Biochemist: The target is a translation elongation factor-like protein from the Parcubacteria group. The site is mostly strands, with greasy side chains lying among polar and charged ones. How does a nanobody cover such a surface without depriving the polar groups of partners?

The target sequence is: MAEKKEQKIADVTHIYGQIKVAILHILKPLGEGQTIHFKGHTTDFTQQVESMQIEHEQVQKVKKGDDIGLKVDKDVRVGDEVFLVEE

The starting nanobody is: EVQLVESGGGLVQAGGSLRLSCAASGSDVEINAVGWYRQAPGKQRVVVASIFPGGITLYSNSVKGRFTISRDNAKNTVYLQMNSLKPEDTAVYYCWLIDLDDNLYWGQGTQVTVSS

Computed backbone of the complex, before any changes:
Amino acid sequence: MAEKKEQKIADVTHIYGQIKVAILHILKPLGEGQTIHFKGHTTDFTQQVESMQIEHEQVQKVKKGDDIGLKVDKDVRVGDEVFLVEE
Amino acid sequence: EVQLVESGGGLVQAGGSLRLSCAASGSDVEINAVGWYRQAPGKQRVVVASIFPGGITLYSNSVKGRFTISRDNAKNTVYLQMNSLKPEDTAVYYCWLIDLDDNLYWGQGTQVTVSS
Repeated sequence: MAEKKEQKIADVTHIYGQIKVAILHILKPLGEGQTIHFKGHTTDFTQQVESMQIEHEQVQKVKKGDDIGLKVDKDVRVGDEVFLVEE
Repeated sequence: EVQLVESGGGLVQAGGSLRLSCAASGSDVEINAVGWYRQAPGKQRVVVASIFPGGITLYSNSVKGRFTISRDNAKNTVYLQMNSLKPEDTAVYYCWLIDLDDNLYWGQGTQVTVSS
């Protein structure tokens, strides 16, 4: 059985739970449409990355050091880790 | 107590534009995050556009490229410029505000109706 390796690409640094948005600090490149996996003590789910913006510009890709807001499908917590699901 | 007052809604033909405003008043509120939801008849409310600290913005896919959120910190006012409106944009639009203590406020909503 082949195992899928996931790379950590961001940390959750802030949560706006009432509007289901997480702020992510990006550690490795991430592109629109990729699938990411939120992992934490009570958190384990995947979702696709929707559109992203930096400084009022639409971007298809973000890089190390960027901070972005992302709508989350389920609840997450500060300190949860975010992994890229390859393939 | 903080009050949010929306204005600028109305009836518009498809392809048209509207600009919504939301003014925060009533007390000394310091804004952390602001934005807009909408709720169409029979549907759940969804976040449309948001501004977060550091200039981070977030738009839903259904409005990106057509709507622009902005704020005027001097007036404690947030705006939603809505261009290229479609009948699917018909909804009650609510502004919301989260202050530095994580208290959430929202307004009574303003109706936007887009006719074909």

Structural biologist: The structures and binding changes here all come from computed predictions, not measurements. Numbering runs sequentially along each chain, without an antibody scheme. Initially, the binder's CDR2 lies across the strands, while CDR1 and CDR3 meet around target Y16.

Biochemist: Before I put A33Y/I56N on the order sheet, does it hurt binding?

Structural biologist: Yes, predicted binding suffers badly. Binder A33 in CDR1 rests against target Y16, and I56 in CDR2 against target I23, D67 and I68. The variant cannot be placed reliably, so its contacts are unknown. Tyrosine may crowd position 33, or asparagine may be too polar for the target's isoleucines.

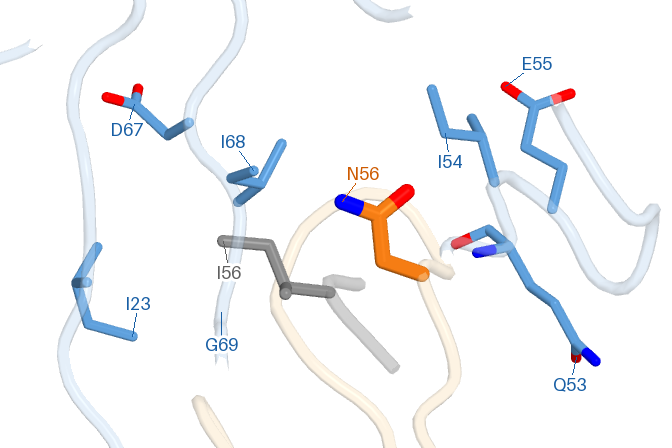
Binder edit I56N near target I23, D67 and I68, with the old side chain gray, the new one orange and target residues blue. Each close-up shows one of several predicted models, with close polar atoms joined by dashes; a bond that most other predictions lack is treated as absent in the text.

Biochemist: What is the impact of I56V/L58P on binding strength?

Structural biologist: Computed strength falls sharply, with no dependable pose. Binder L58 in CDR2 ordinarily covers target V21, G69 and L70. Proline could distort the backbone there, while valine shortens the reach of position 56.

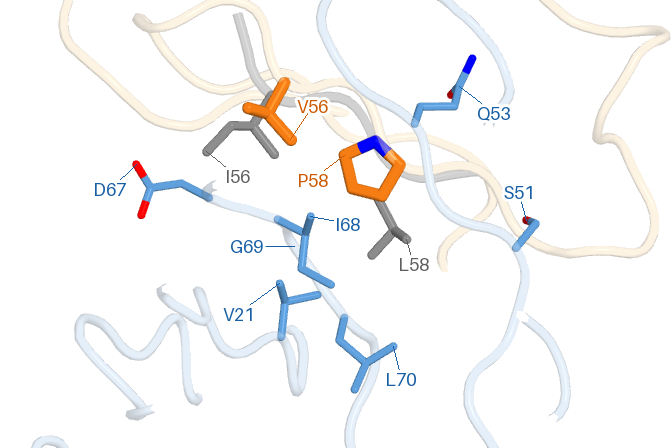
I56V/L58P laid onto the earlier design's pose, near target V21, I68, G69 and L70.

Biochemist: Is binding impaired by F52L/T57A?

Structural biologist: Yes, severely, in the prediction. In CDR2, F52 spans target Y16, I19, V21 and I23, whereas T57 only grazes target Q53 and H56. Losing the broad aromatic ring is a plausible cause, but the edits come together and the new contacts are unresolved.

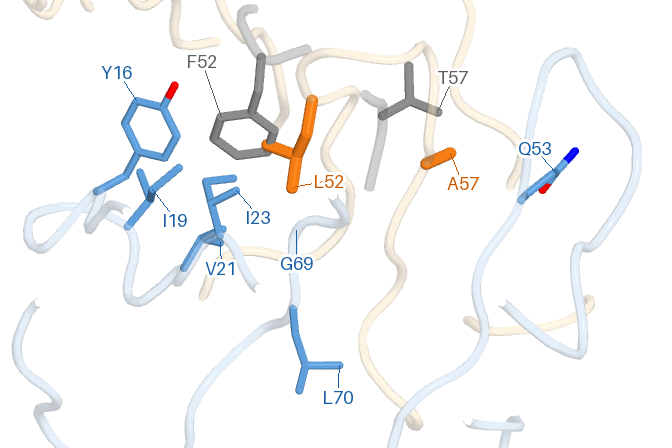
F52L/T57A with target Y16, I19, V21, I23 and Q53.

Biochemist: A colleague thinks I56Y/L58M binds more poorly than the working design. Is that true?

Structural biologist: Yes, the prediction agrees. Both original side chains fit against the target strand that includes I68 and G69. A bulky tyrosine and a flexible methionine may fit it less neatly, though no trustworthy arrangement emerges to check.

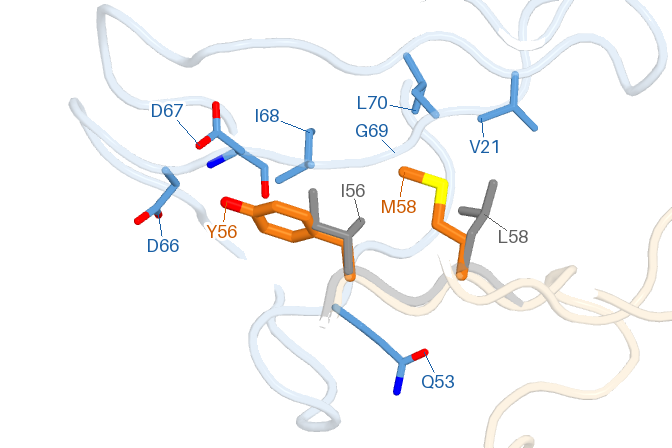
I56Y/L58M laid onto the earlier design's pose, beside target V21, D67, I68 and G69.

Biochemist: Before I order F52V/L58M, will it cost me binding?

Structural biologist: Yes, the predicted loss is large, and the binder's placement becomes uncertain. Binder F52 and L58 both touch target V21. The replacements remain hydrophobic, which suggests that this patch needs a suitable size and shape as well.

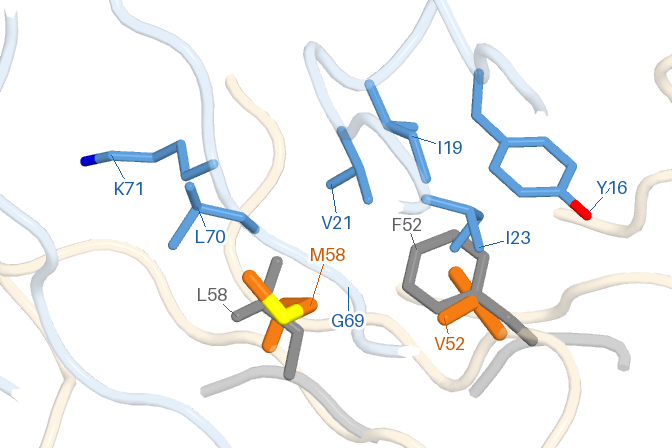
F52V/L58M among target Y16, V21, I23 and L70.

Biochemist: How does L58R/L104K affect binding strength?

Structural biologist: Modelled strength decreases. Arginine brings charge to a position facing target V21 and L70, and lysine replaces a CDR3 leucine lying against target Q18. Shielding either charge from water could be costly, but where they would settle is unclear.

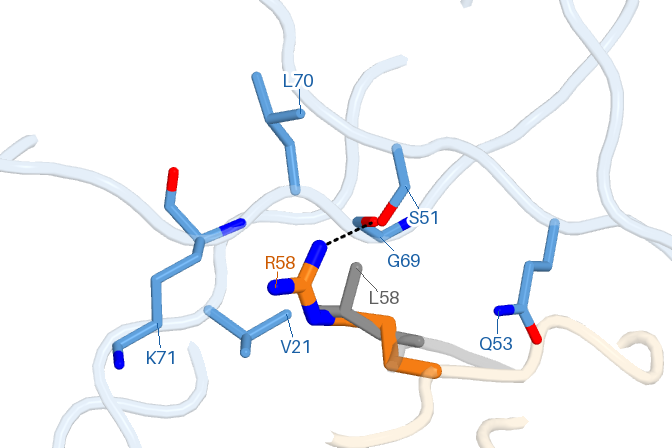
L58R beside target V21, G69, L70 and K71.

Biochemist: Does N32V/I98V impair binding?

Structural biologist: Yes, it is predicted to. Binder N32 in CDR1 hydrogen-bonds to target Y16, and both it and I98 in CDR3 lean on that residue. Valine's side chain cannot hydrogen-bond and is shorter than isoleucine's, so the hold on Y16 may loosen. The variant has no reliable pose to confirm this.

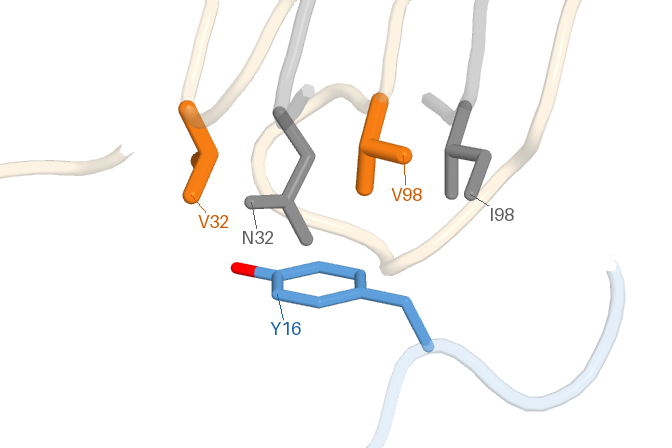
N32V/I98V around target Y16.

Biochemist: My colleague expects weaker binding from A33P/I56L. What is your opinion?

Structural biologist: The computed result supports your colleague, though it leaves the new contacts undefined. Proline may strain the binder's backbone beside target Y16, and leucine changes the branching presented to target I23 and I68. The starting sequence remains the working design.

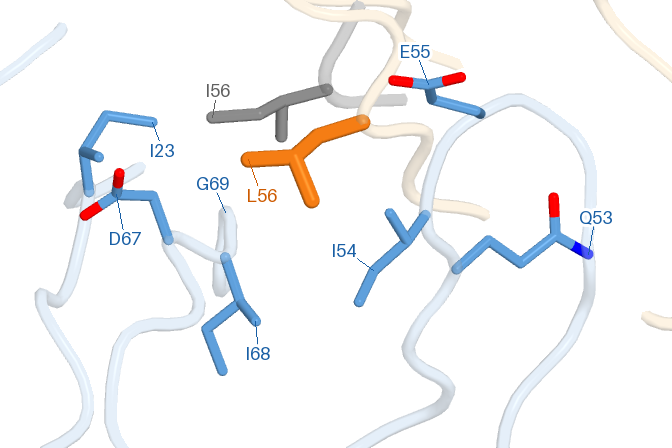
I56L near target I23, D67 and I68.

Biochemist: Before F52W/G55D goes on the order sheet, does it hurt binding?

Structural biologist: No, it is predicted to help, and this becomes the working design. Binder W52 keeps target V21 and I23 but trades Y16 and I19 for I68 and G69. CDR2 position 55, previously without a steady partner, now puts aspartate against target E55, an unfavorable pairing of like charges.

The pose also shifts. Binder I56 leaves target D67 and gains I54 and V62, and framework V46 reaches target K71. Binder A33 and L58 lose target Y16 and V21, respectively. The larger ring and repacking may outweigh the repulsion, although neither edit is isolated.

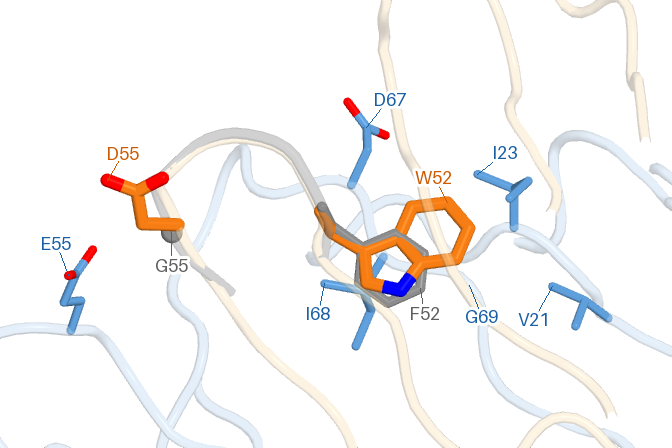
F52W/G55D with the old binder laid onto the new pose, near target V21, I23, E55, I68 and G69.

Biochemist: Tell me the impact of A33G/I98E.

Structural biologist: Predicted binding strength drops steeply, and no convincing complex emerges. Binder A33 now lacks a steady contact, but I98 still lies against target Y16. Glutamate may be a poor partner for that ring, and glycine may loosen CDR1.

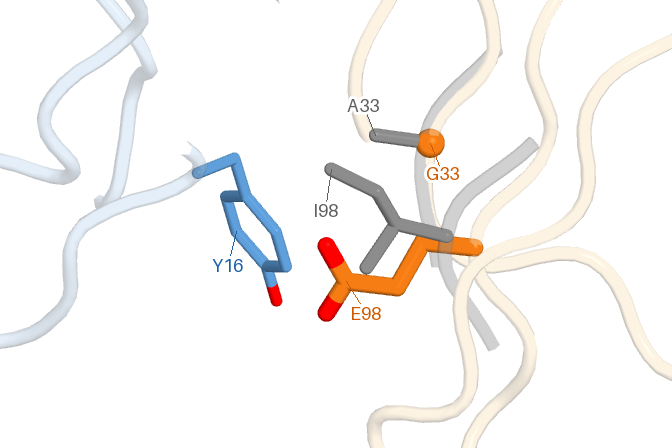
A33G/I98E laid onto the earlier design's pose, beside target Y16.

Biochemist: Is binding impaired by G54A/L104F?

Structural biologist: Yes, the expected impairment is large. Binder G54 in CDR2 just brushes target I54, while L104 now nestles among target Y16, Q18 and I19. Both edits add bulk, and alanine also restricts backbone angles. Crowding or strain is possible, but the variant's geometry is too uncertain to tell.

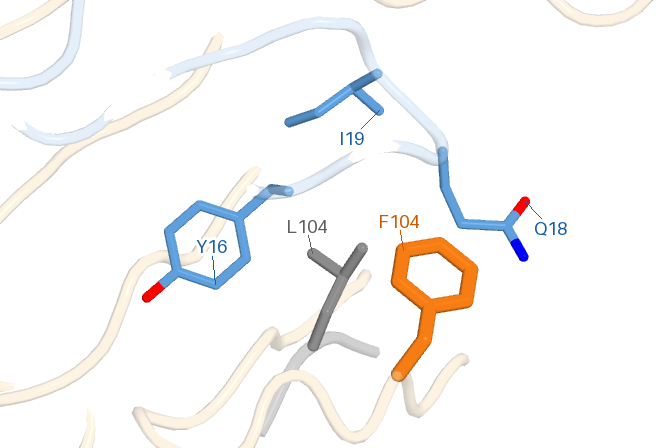
L104F with target Y16, Q18 and I19.

Biochemist: Is my colleague correct that D55G/D102Y binds more poorly than the working design?

Structural biologist: No, it is predicted to bind more strongly, and both edits carry forward. Restoring binder G55 removes the like charge beside target E55, and their backbones now hydrogen-bond. In CDR3, Y102 keeps the aspartate's contact with target H14 and backbone hydrogen bond to Y16, and adds packing against I23. Framework N61 also gains a backbone hydrogen bond to target E50. Charge relief and extra packing could both contribute.

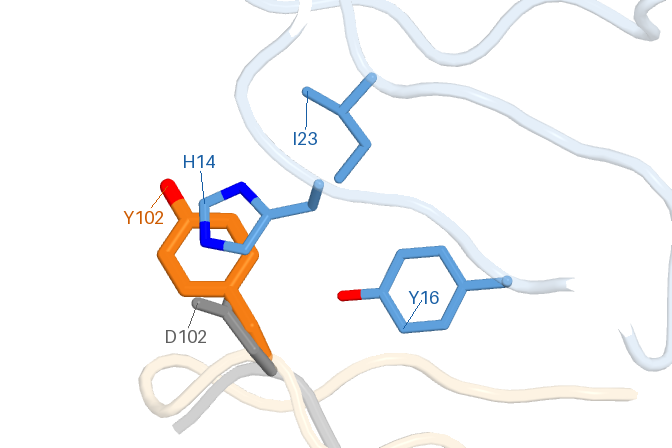
D102Y beside target H14, Y16 and I23.

Biochemist: If I order W52F/I98E, should I expect binding to suffer?

Structural biologist: Yes, greatly, according to the prediction. Binder F52 regains target Y16 but loses I68. Binder E98 stays against target Y16 and hydrogen-bonds to it and H14. As the pose shifts, binder I56 trades target V62 and D66 for D67, L58 trades target M52 for V21, and Y59 gains target Q53. The new hydrogen bonds may not repay the cost of partly burying a charge and rearranging the packing.

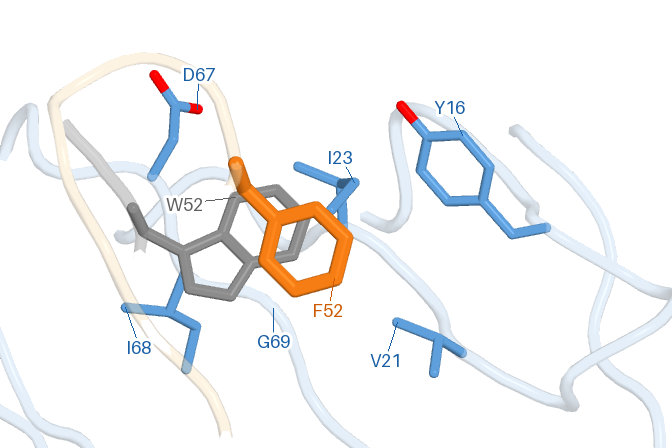
W52F among target Y16, V21, I23, I68 and G69.

Biochemist: What does Y59L/I98E do to binding strength?

Structural biologist: The computed strength decreases greatly, with no settled pose. Binder Y59 in CDR2 pairs its backbone with that of target S51. Leucine could in principle do the same, so that contact does not explain the loss. Glutamate near target Y16 is again suspect, though it comes with another edit each time.

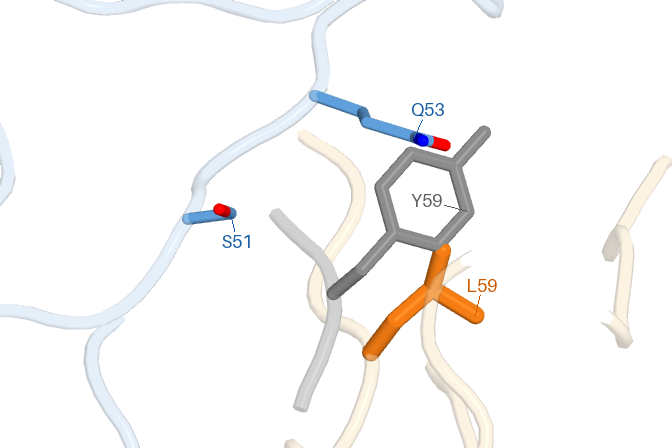
Y59L next to target S51 and Q53.

Biochemist: Does T57I/Y102L impair binding?

Structural biologist: Not at all; predicted binding is greatly enhanced, making this the working design. Binder I57 preserves the backbone pairing with target Q53, giving up threonine's additional hydrogen bond to pack against Q53 and E55. Isoleucine suits strand geometry and can cover the carbon stems of those polar side chains, which may be the benefit.

Binder L102 loses target I23 but retains H14 and the backbone bond to Y16, while binder Y59 gains packing against target S51. The credit cannot be divided between the edits.

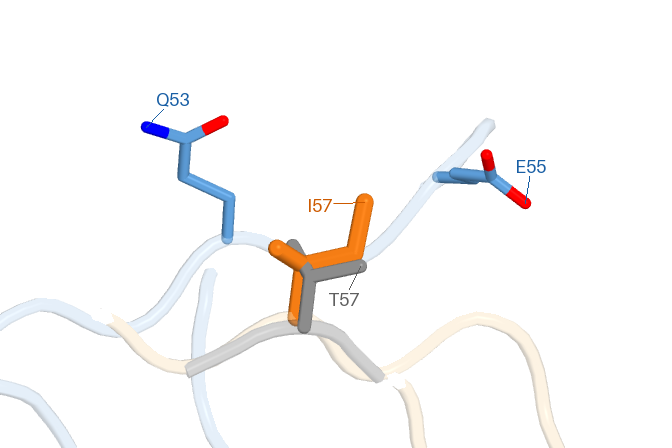
T57I alongside target Q53 and E55.

Biochemist: My colleague suspects I98E/L104E weakens binding. Do you agree?

Structural biologist: Yes, it is modelled as far weaker. Binder I98 and L104 give target Y16 a hydrophobic covering, with L104 also reaching target I19. Neighboring glutamates would probably prefer water and repel each other, though their actual placement is unresolved.

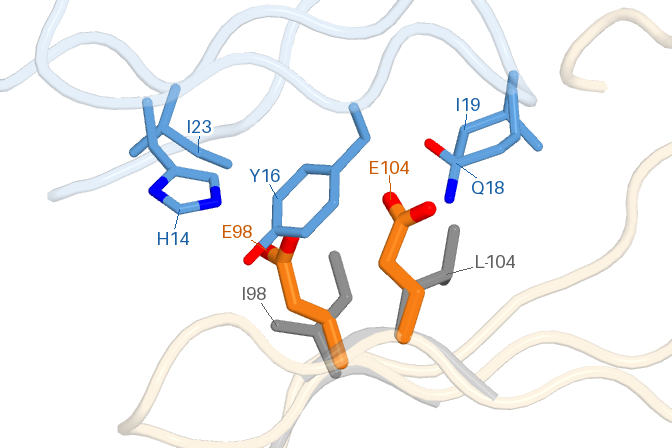
I98E/L104E laid onto the earlier design's pose, near target H14, Y16, Q18 and I19.

Biochemist: Before I add I57T/L104M to the order, does it hurt binding?

Structural biologist: Yes, predicted binding suffers heavily. Binder T57 keeps its backbone pairing and recovers the extra hydrogen bond to target Q53, but loses the packing against Q53 and E55. Binder Y59 also stops packing against target S51. Since M104 still touches target Y16 and I19, the contacts point toward position 57, although methionine could carry its own cost.

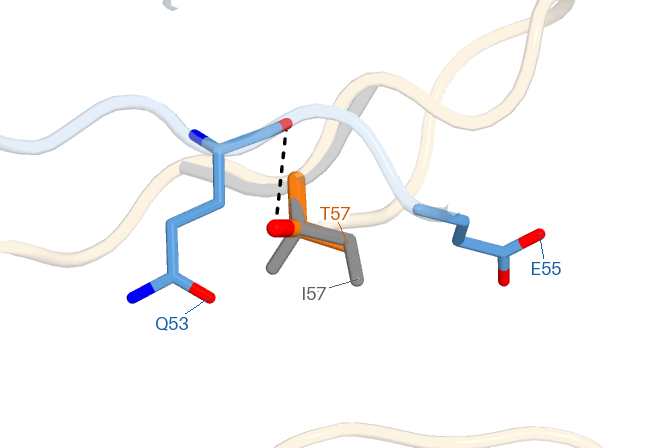
I57T alongside target Q53 and E55.

Biochemist: What impact does W52S/Y59Q have?

Structural biologist: Expected binding strength falls a long way. Binder W52 covers target I23, I68 and G69, and Y59 lies along target S51 and Q53. Smaller polar side chains probably leave much of that surface uncovered, but the variant gives no credible pose to inspect.

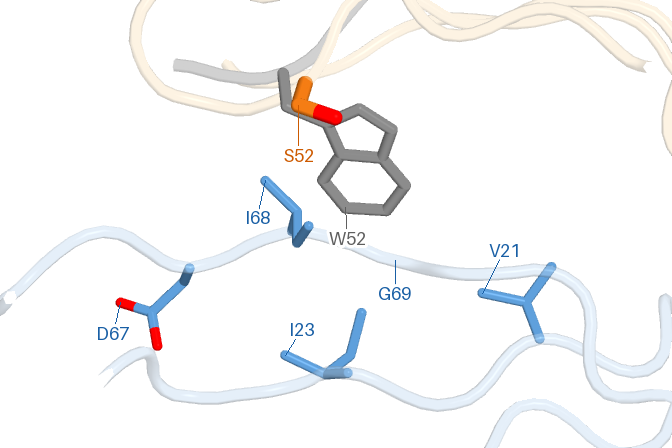
W52S laid onto the earlier design's pose, near target I23, I68 and G69.

Biochemist: Is binding impaired by W52E/L104I?

Structural biologist: Yes, the prediction is much worse, and the interface is left uncertain. Glutamate would face the greasy patch that tryptophan covers, close to acidic target D67. Isoleucine changes the shape offered to target Y16 and I19, and may contribute too.

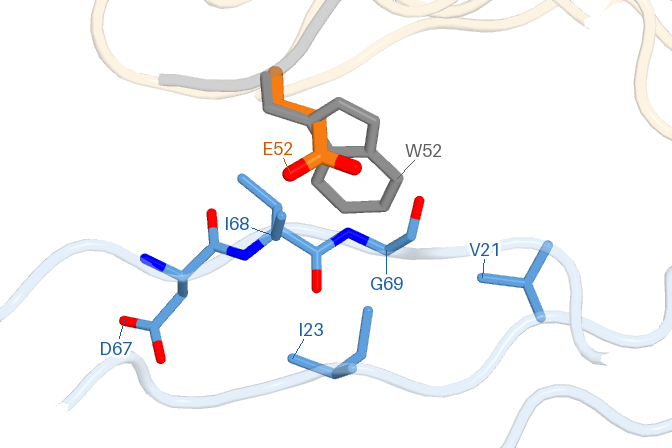
W52E near target I23, D67, I68 and G69.

Biochemist: Which design is best overall?

Structural biologist: The one carrying F52W/T57I/D102L relative to the start. Its predicted binding is far better than the starting design's, and its interface is modelled with confidence.

Its sequence is: EVQLVESGGGLVQAGGSLRLSCAASGSDVEINAVGWYRQAPGKQRVVVASIWPGGIILYSNSVKGRFTISRDNAKNTVYLQMNSLKPEDTAVYYCWLIDLDLNLYWGQGTQVTVSS

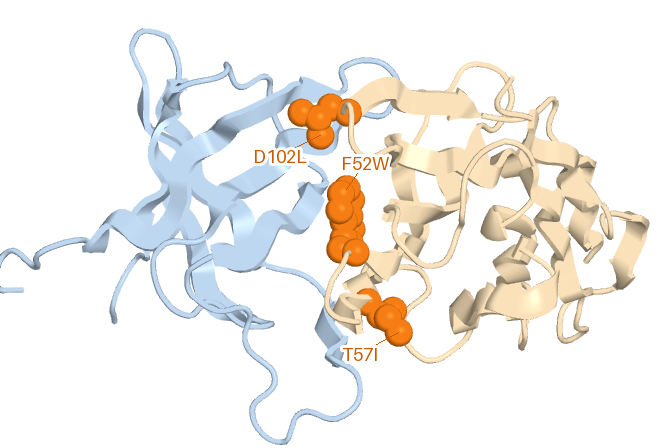
The whole final complex, with the target pale blue, the binder pale orange and the side chains of F52W/T57I/D102L as orange spheres.

Biochemist: So what does this target want from a binder?

Structural biologist: The predictions favor backbone pairing along a strand edge, backed by well-fitted hydrophobic side chains. Binder G55, I57 and Y59 pair with the backbones of target E55, Q53 and S51. The favored combination has glycine at 55, isoleucine rather than threonine at 57, and tyrosine at 59. Beside them, a large aromatic at 52 covers target I23, I68 and G69, aliphatic I56 meets target I54, V62, D66 and I68, and L58 meets target M52.

In CDR3, they favor aliphatic I98, L102 and L104 around target H14, Y16 and I19, with binder W96, Y37 and V47 also covering I19. Framework N61 and K64 supply polar links, a backbone hydrogen bond to target E50 and a salt bridge with target E32.

Because the edits come in pairs, individual preferences remain inferences. Still, the predictions argue against shrinking position 52, putting charge at 52, 58, 98 or 104, and introducing proline at 33 or 58. Even conservative swaps at 56, 58 and 104 appear only in losing variants, so preserve the shape of those side chains as well as their hydrophobicity.